A tryptophan on a loop of YtxJ, a bacillithiol system redox-active protein from Bacillaceae, is the most distinctive residue of the site considered here. A histidine precedes it, and nearby a cysteine leads into a helix that presents proline, isoleucine and then positively charged side chains. The binder is a nanobody. All structures and outcomes described here come from computational prediction, and none from experiment.

Target sequence: MELLTTKEAFEQAVKNNASLVLLKHSLTCPISSKAKRQFVKFHENHEVPSYIIHIQENRDLSDYVAEYFGIKHESPQVFLIKNGEVIFDASHWNVTAKKLEKVVQ

Starting nanobody: QWQLVESGGGLVQAGGSLRLSCTASGFTSSNYVRGWYRQTAGNEREWVAFIAVAGYAEYADSVKGRFTISRDNAKNTVYLQMNSLKPEDTAVYYCATDDLDSDDDPSWGQGTPVTVSS

The two are predicted to dock like this:
């Protein structure tokens, strides 16, 4: 599980992985703390490259991700990305290991 | 099993106000988030606001400064005060509660319709 802090690192993560999961995480939000526990639970049970953006520390990157995929920013927010395309996204209370497991092959 | 009951919806003219209520009966968690989503026909539910038990609250950009979420823990009730209403606020408003100590999905109410006429 790896923190992304730059646009370049984000782009390399997307380009270098056929499948990846990305969490936008708010360090101050209780919903986001639960979402991170769910994201970690998913990562522990699957061999999918997993990345986190800390929104408060990397607002420029967080906004860039929304622009890059054309998907409205939410916090917390998770993406499943395959071959450079978002095939699943969820936000707030919908960020769960159960939902990620349904869409990961 | 606990239940969420929304109330306070209705028809209002633009610029008016409504207060939505969401009461949970049987809920016993000390660590939760409660909030509101809204939905128009053919669209996904849009997040509006939430409040944690400690009083931390957040709002969607589209409602900041107009809507206020608050709680009355003695009544196990959360309120959404909606001021300066616009026609685009027209939606069915759903209350949801999430137990932060549980892996369970959030519980949702049945929804209360709000119509803002121009």

Residues are numbered sequentially along each chain, without an antibody numbering scheme. At the start, the binder's Val33, Tyr37, Ala96, Asp98 and Pro106 surround target Trp93, while CDR2 covers target Cys29, Pro30 and Ile31 and an acidic CDR3 meets target Lys34. Each round alters the parent, meaning the best design so far.

Round 1 makes the changes R34K, D98E, L100V and D103G. The binder's Arg34, in CDR1, only grazes target Trp93. In CDR3, Asp98 lies against that ring and forms a salt bridge with target Lys34, Leu100 contacts target Pro30 and Lys34 and has a backbone hydrogen bond with Arg37, and Asp103 pairs with target Gln38 and Lys41. The result is a predicted loss. No reliable binding mode emerges, so new contacts cannot be assigned. Lengthening one acid and deleting another may upset the charge pairing with the helix.

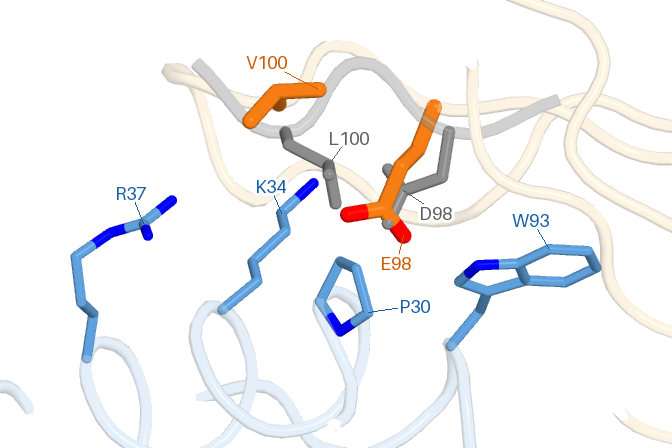
D98E and L100V, overlaid on the parent's pose near target Pro30, Lys34, Arg37 and Trp93, with old side chains gray, new ones orange and target residues blue. Dashes in these pictures mark polar contacts in a single prediction; some don't hold up in repeat predictions, and the text doesn't count them.

Round 2 combines G35S, F50I, D99F and L100F. In the parent, Gly35 of CDR1 brushes target Trp93, Phe50 of CDR2 rests on target Cys29 and Ile31, Asp99 has a backbone hydrogen bond with target Lys34, and Leu100 leans on the helix. This variant is predicted to bind worse, and its placement is uncertain. The added rings may be too bulky for CDR3, although no one change can be blamed.

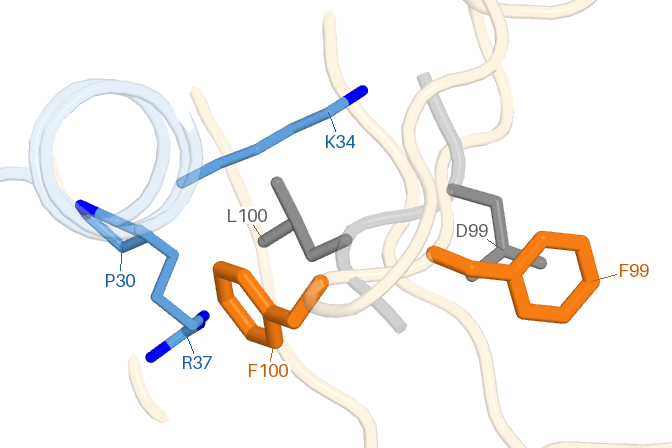
L100F and D99F beside target Pro30, Lys34 and Arg37.

Round 3 introduces F50Y, Y56V, D99N and S102T. The CDR2 rings Phe50 and Tyr56 together cover target Cys29, Pro30 and Ile31, while the binder's Asp99 and Ser102 hold target Lys34 through backbone hydrogen bonds. The calculation disfavors the set and finds no convincing complex. Plausibly, a short valine cannot cover the surface that tyrosine does.

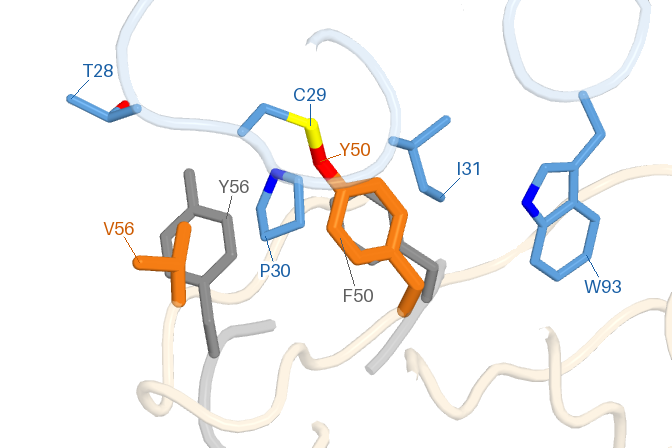
F50Y and Y56V with target Thr28, Cys29, Pro30, Ile31 and Trp93.

Round 4 tries V33L, Y56L, E58W and D99I. Val33 of CDR1 sits against target Ile31 and Trp93. In CDR2, Tyr56 covers target Cys29 and Pro30, and Glu58 just reaches the cysteine; the binder's Asp99 bonds to target Lys34. A predicted loss follows, with no dependable pose. Crowding by the larger side chains at binder positions 33 and 58 is one possible cause.

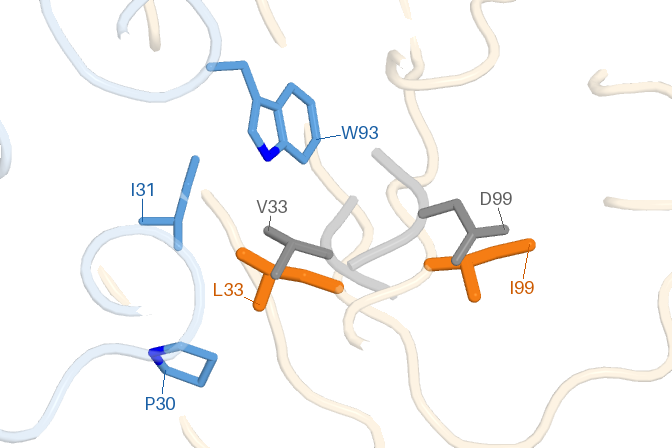
V33L and D99I, shown with target Pro30, Ile31 and Trp93.

Round 5 makes a single change, F50L, replacing the CDR2 ring that lies on target Cys29 and Ile31. The variant is predicted to bind worse. It cannot be placed with confidence, which suggests that in this parent the smaller, nonaromatic side chain does not make up for the packing of the ring.

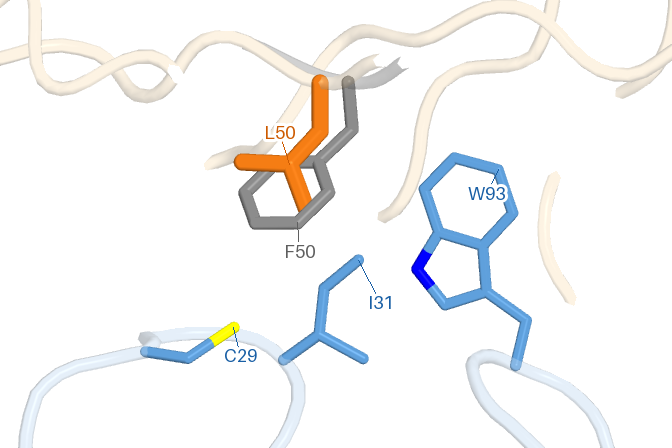
F50L next to target Cys29, Ile31 and Trp93.

Round 6 alters CDR3 with D99Y, S102N, D104S and P106L. The binder's Asp99, Ser102 and Asp104 all make backbone hydrogen bonds with target Lys34, and Pro106 touches target Trp93. These changes are disfavored, and the binding geometry is unresolved. Backbone bonds can in principle survive substitution, but they depend on loop shape, which the new side chains may disturb.

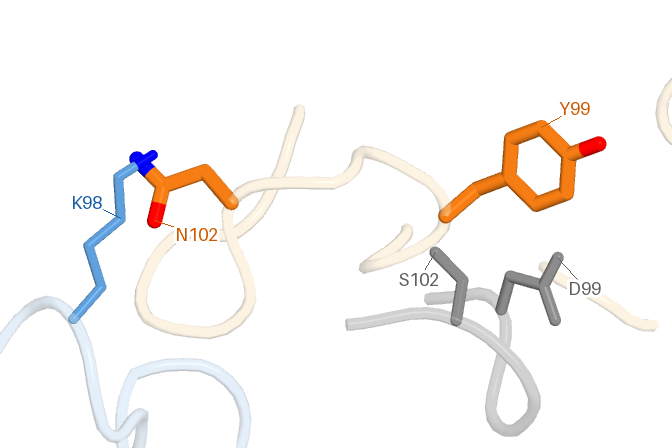
D99Y and S102N, overlaid on the parent's pose, with target Lys98.

Round 7 brings together V33A, R34M, Y56S and D104E. In the parent, Val33 contacts target Ile31 and Trp93, Arg34 skims that tryptophan, Tyr56 covers target Cys29 and Pro30, and Asp104 bonds to target Lys34. The outcome is a predicted loss, without a trustworthy structure. Removing the tyrosine ring may contribute, but the effects cannot be separated.

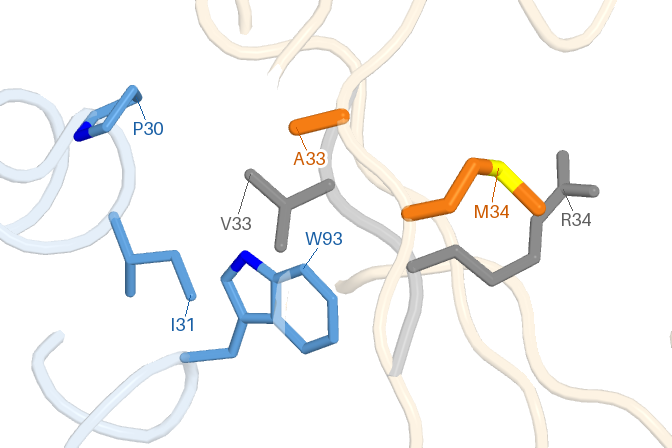
V33A and R34M near target Pro30, Ile31 and Trp93.

Round 8 applies F50L, A52G, A57T and A96V. In CDR2, Phe50 rests on target Cys29 and Ile31, Ala52 grazes target Pro30, and Ala57 has no persistent contact; Ala96 of CDR3 touches target Trp93. The calculation favors this combination, which becomes the parent. The binder's Leu50 now meets target Ile31 and Trp93, and Val96 offers the tryptophan a larger nonpolar surface. Framework Trp47 also gains contact with target Trp93, and Leu100 with target Ile31, while Gly52 remains marginal and Thr57 stays off the interface. The likely benefit is a snugger pocket around the indole. Since F50L alone is disfavored, at least one accompanying change must matter, though which is unknown.

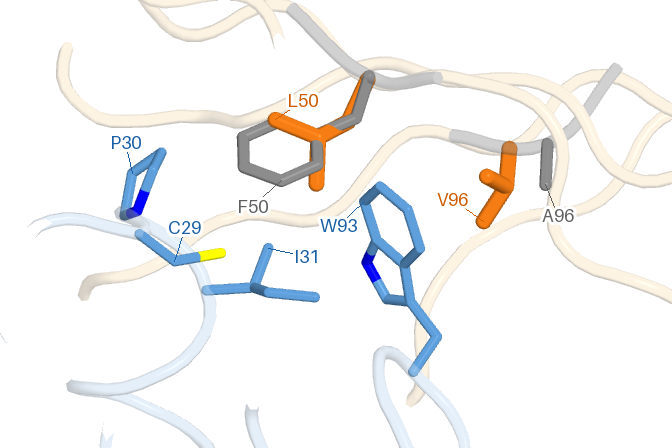
F50L and A96V with target Cys29, Pro30, Ile31 and Trp93.

Round 9 rewrites a stretch of CDR3 with D98R, D99S, L100Y and D101P. In this parent, Asp98 both pairs with target Lys34 and hydrogen-bonds to target Trp93. Asp99 bonds to the same lysine, Leu100 lies across target Pro30, Ile31 and Lys34, and Asp101 brushes target Arg37. The predicted loss is large, and no stable arrangement is identified. Arginine in place of the acid probably repels the lysine, and proline may distort the loop.

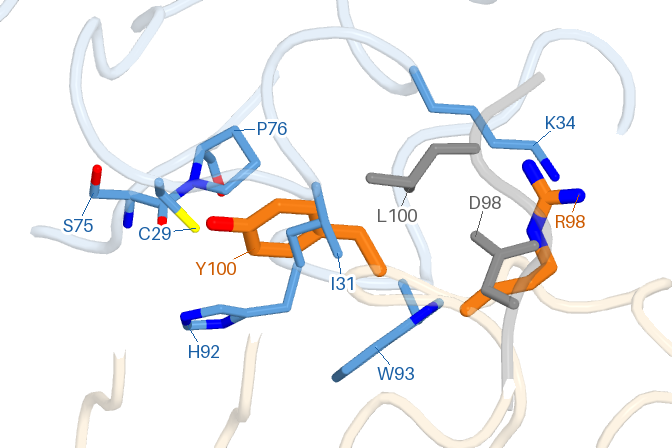
D98R and L100Y, overlaid on the parent's pose, with target Cys29, Ile31, Lys34, Ser75, Pro76, His92 and Trp93.

Round 10 tests Y56W at the CDR2 tyrosine, which now covers target Thr28, Cys29 and Pro30. The variant is predicted to bind far worse. With no credible pose, contacts cannot explain why, but the larger ring may not fit this patch. Being aromatic is evidently not enough.

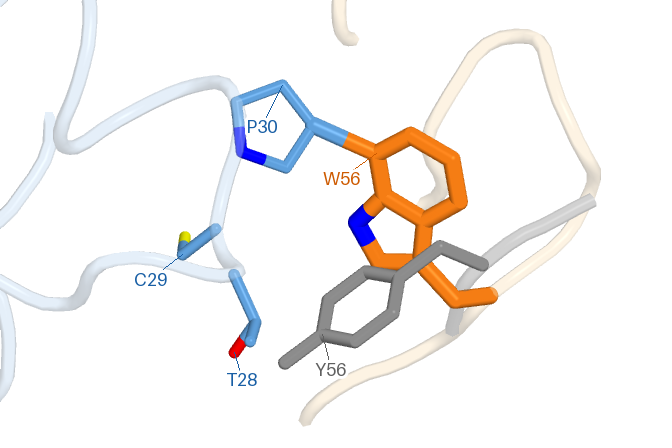
Y56W beside target Thr28, Cys29 and Pro30.

Round 11 makes the change V33Y, where the CDR1 valine sits among target Pro30, Ile31 and Trp93. It is strongly disfavored, and the complex is no longer well defined. A position so closely surrounded probably has no room for tyrosine.

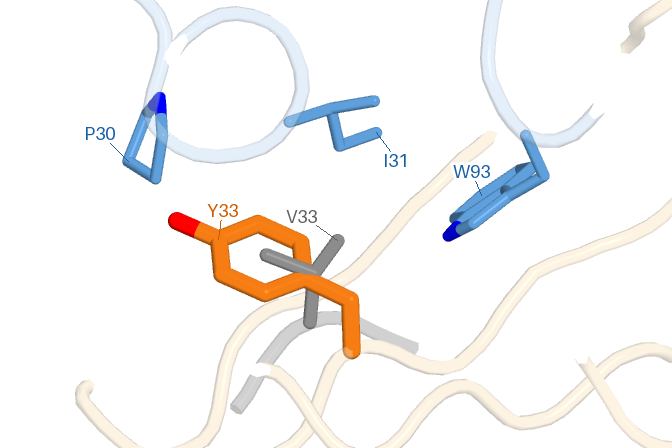
V33Y with target Pro30, Ile31 and Trp93.

Round 12 combines V33A, L50F, G52D and V96A. The binder's Val33, Leu50 and Val96 all touch target Trp93, the first two also reach target Ile31, and Gly52 lies at the edge of target Pro30. Predicted binding is worse, and the pose is doubtful. Restoring the starting residues at binder positions 50 and 96 may undo the packing gained in round 8, and Asp52 may place a charge against the nonpolar proline.

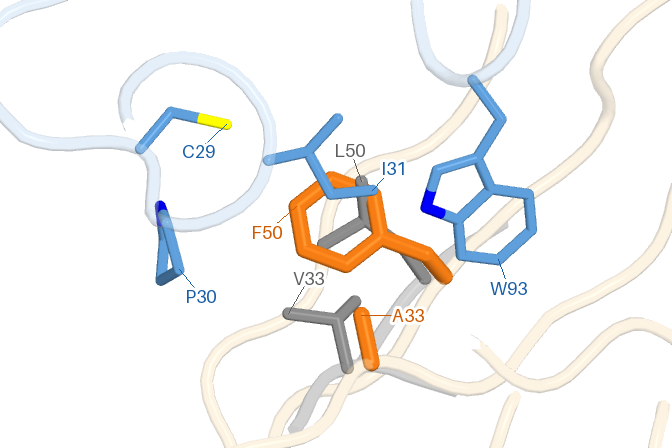
L50F and V33A near target Cys29, Pro30, Ile31 and Trp93.

Round 13 takes V33A by itself, shortening the side chain that meets target Pro30, Ile31 and Trp93. The result is a large predicted gain, and this variant becomes the parent. The binder's Ala33 keeps only the tryptophan contact, so the gain does not come from touching more of the target. More likely, valine is a little too large, and alanine lets the surfaces settle together. That reading agrees with the losses for tyrosine and, less directly, leucine at this position. In rounds 7 and 12, the accompanying changes apparently mask the benefit.

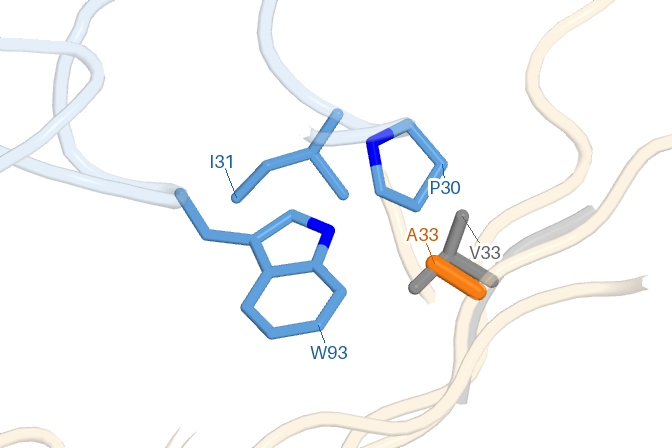
V33A beside target Pro30, Ile31 and Trp93.

Round 14 examines L50F, at a CDR2 leucine that now spans target Pro30, Ile31 and Trp93. The calculation disfavors it. The binder's Phe50 keeps those partners and adds target Cys29 and His92, and Ala33 reaches target Ile31. However, Tyr56 loses target Thr28, and Leu100 loses target Ile31. The ring seems to win its contacts at the expense of other binder residues. Round 5 shows the opposite preference, so the better residue here appears to depend on its surroundings.

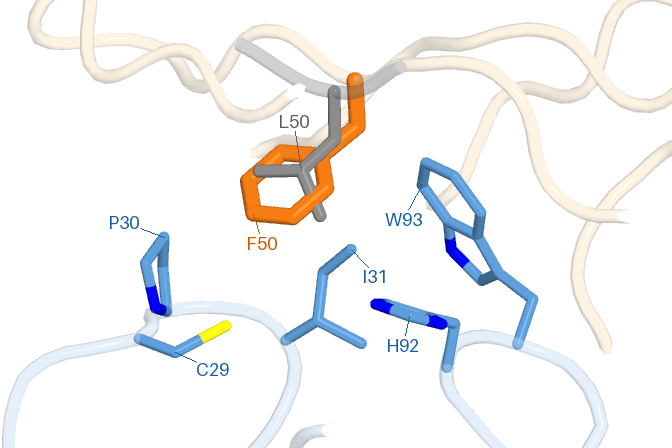
L50F with target Cys29, Pro30, Ile31, His92 and Trp93.

Round 15 makes the change L50V at the same leucine, between target Pro30, Ile31 and Trp93. A large predicted loss results. The binder's Val50 touches only the tryptophan and is probably too short to bridge to the helix.

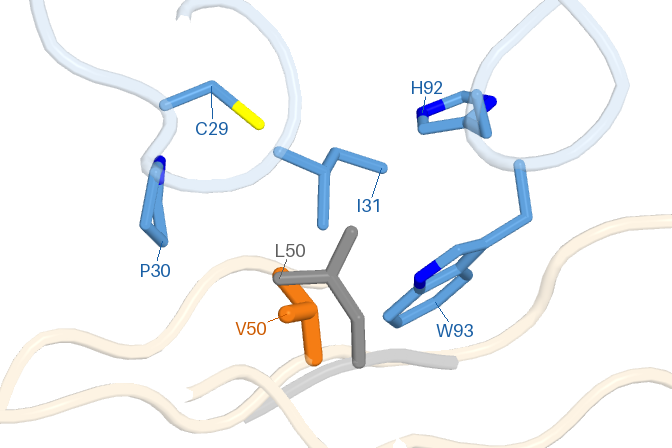
L50V with target Cys29, Pro30, Ile31, His92 and Trp93.

Round 16 introduces S30D, E58D, D101N and P106A. Ser30 of CDR1 has no lasting contact, and Glu58 of CDR2 skims target Cys29, Ser75 and His92. In CDR3, Asp101 grazes target Arg37 and Pro106 rests on target Trp93. The variant is predicted to bind better, and all four changes pass into the parent. The binder's Asp30 and Asp58 make no consistent contact, Asn101 still grazes the arginine, and Ala106 only brushes the tryptophan. These contacts do not explain the gain.

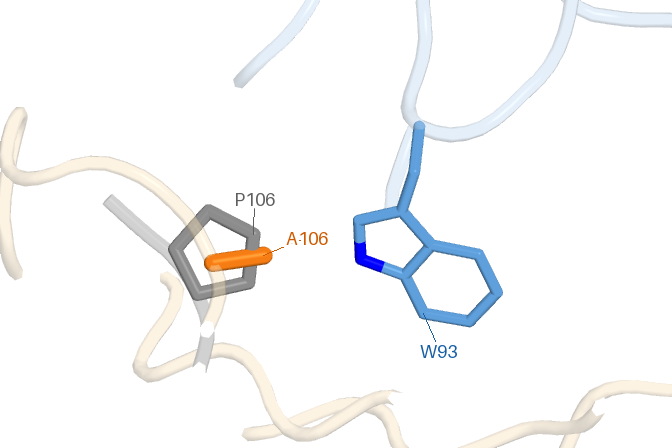
P106A next to target Trp93.

Round 17 tests R34M, at the CDR1 arginine that lightly touches target Trp93. Predicted binding is essentially unchanged, and the parent is kept. Methionine makes the same marginal contact, suggesting that the charge at this position matters little to the interface.

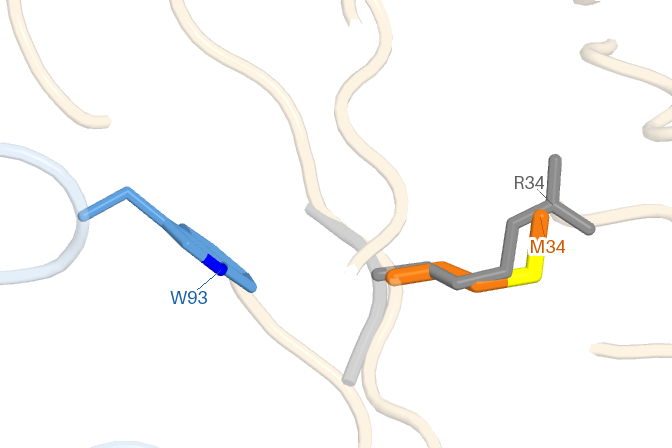
R34M next to target Trp93.

The best design overall is that of round 16. It carries S30D, V33A, F50L, A52G, A57T, E58D, A96V, D101N and P106A, has a confidently modelled interface, and is predicted to bind far better than the starting nanobody.

Final nanobody: QWQLVESGGGLVQAGGSLRLSCTASGFTSDNYARGWYRQTAGNEREWVALIGVAGYTDYADSVKGRFTISRDNAKNTVYLQMNSLKPEDTAVYYCVTDDLNSDDDASWGQGTPVTVSS

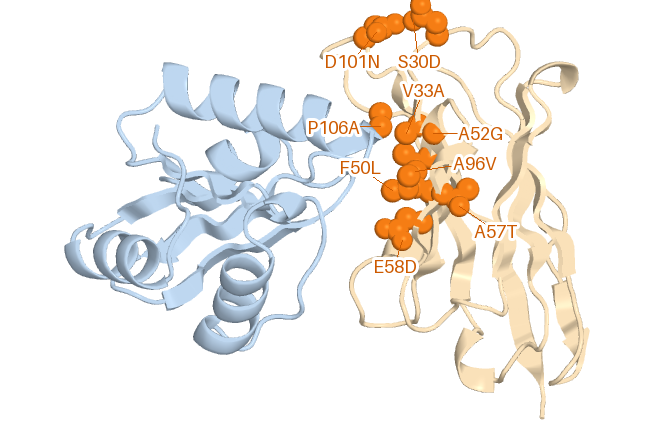
The final complex, with the target pale blue, the binder pale orange and the side chains that differ from the start as orange spheres.

Against this target, the predictions favor a close, largely nonpolar pocket for Trp93, built from the binder's Ala33, Leu50 and Val96 and its framework residues Tyr37, Trp47 and Trp108. Size appears decisive. Binder position 33 does best with a small side chain, and in this pocket position 50 does best with leucine, which reaches target Pro30 and Ile31 as well. The binder's Tyr56 covers target Thr28 through Pro30, and Leu100 lies along the start of the helix.

The favored design meets the target's basic side with an acidic CDR3, although its residues are only ever changed in groups. Asp98 links target Lys34 and Trp93, binder positions 99, 102 and 104 make backbone hydrogen bonds with that lysine, and Asp103 and Asp105 form salt bridges with target Arg37 and Lys98, respectively. In the binder, the predictions argue against bulk at position 33, valine at 50, tryptophan at 56, and broad CDR3 substitutions that reverse its charge or risk altering its shape around the lysine.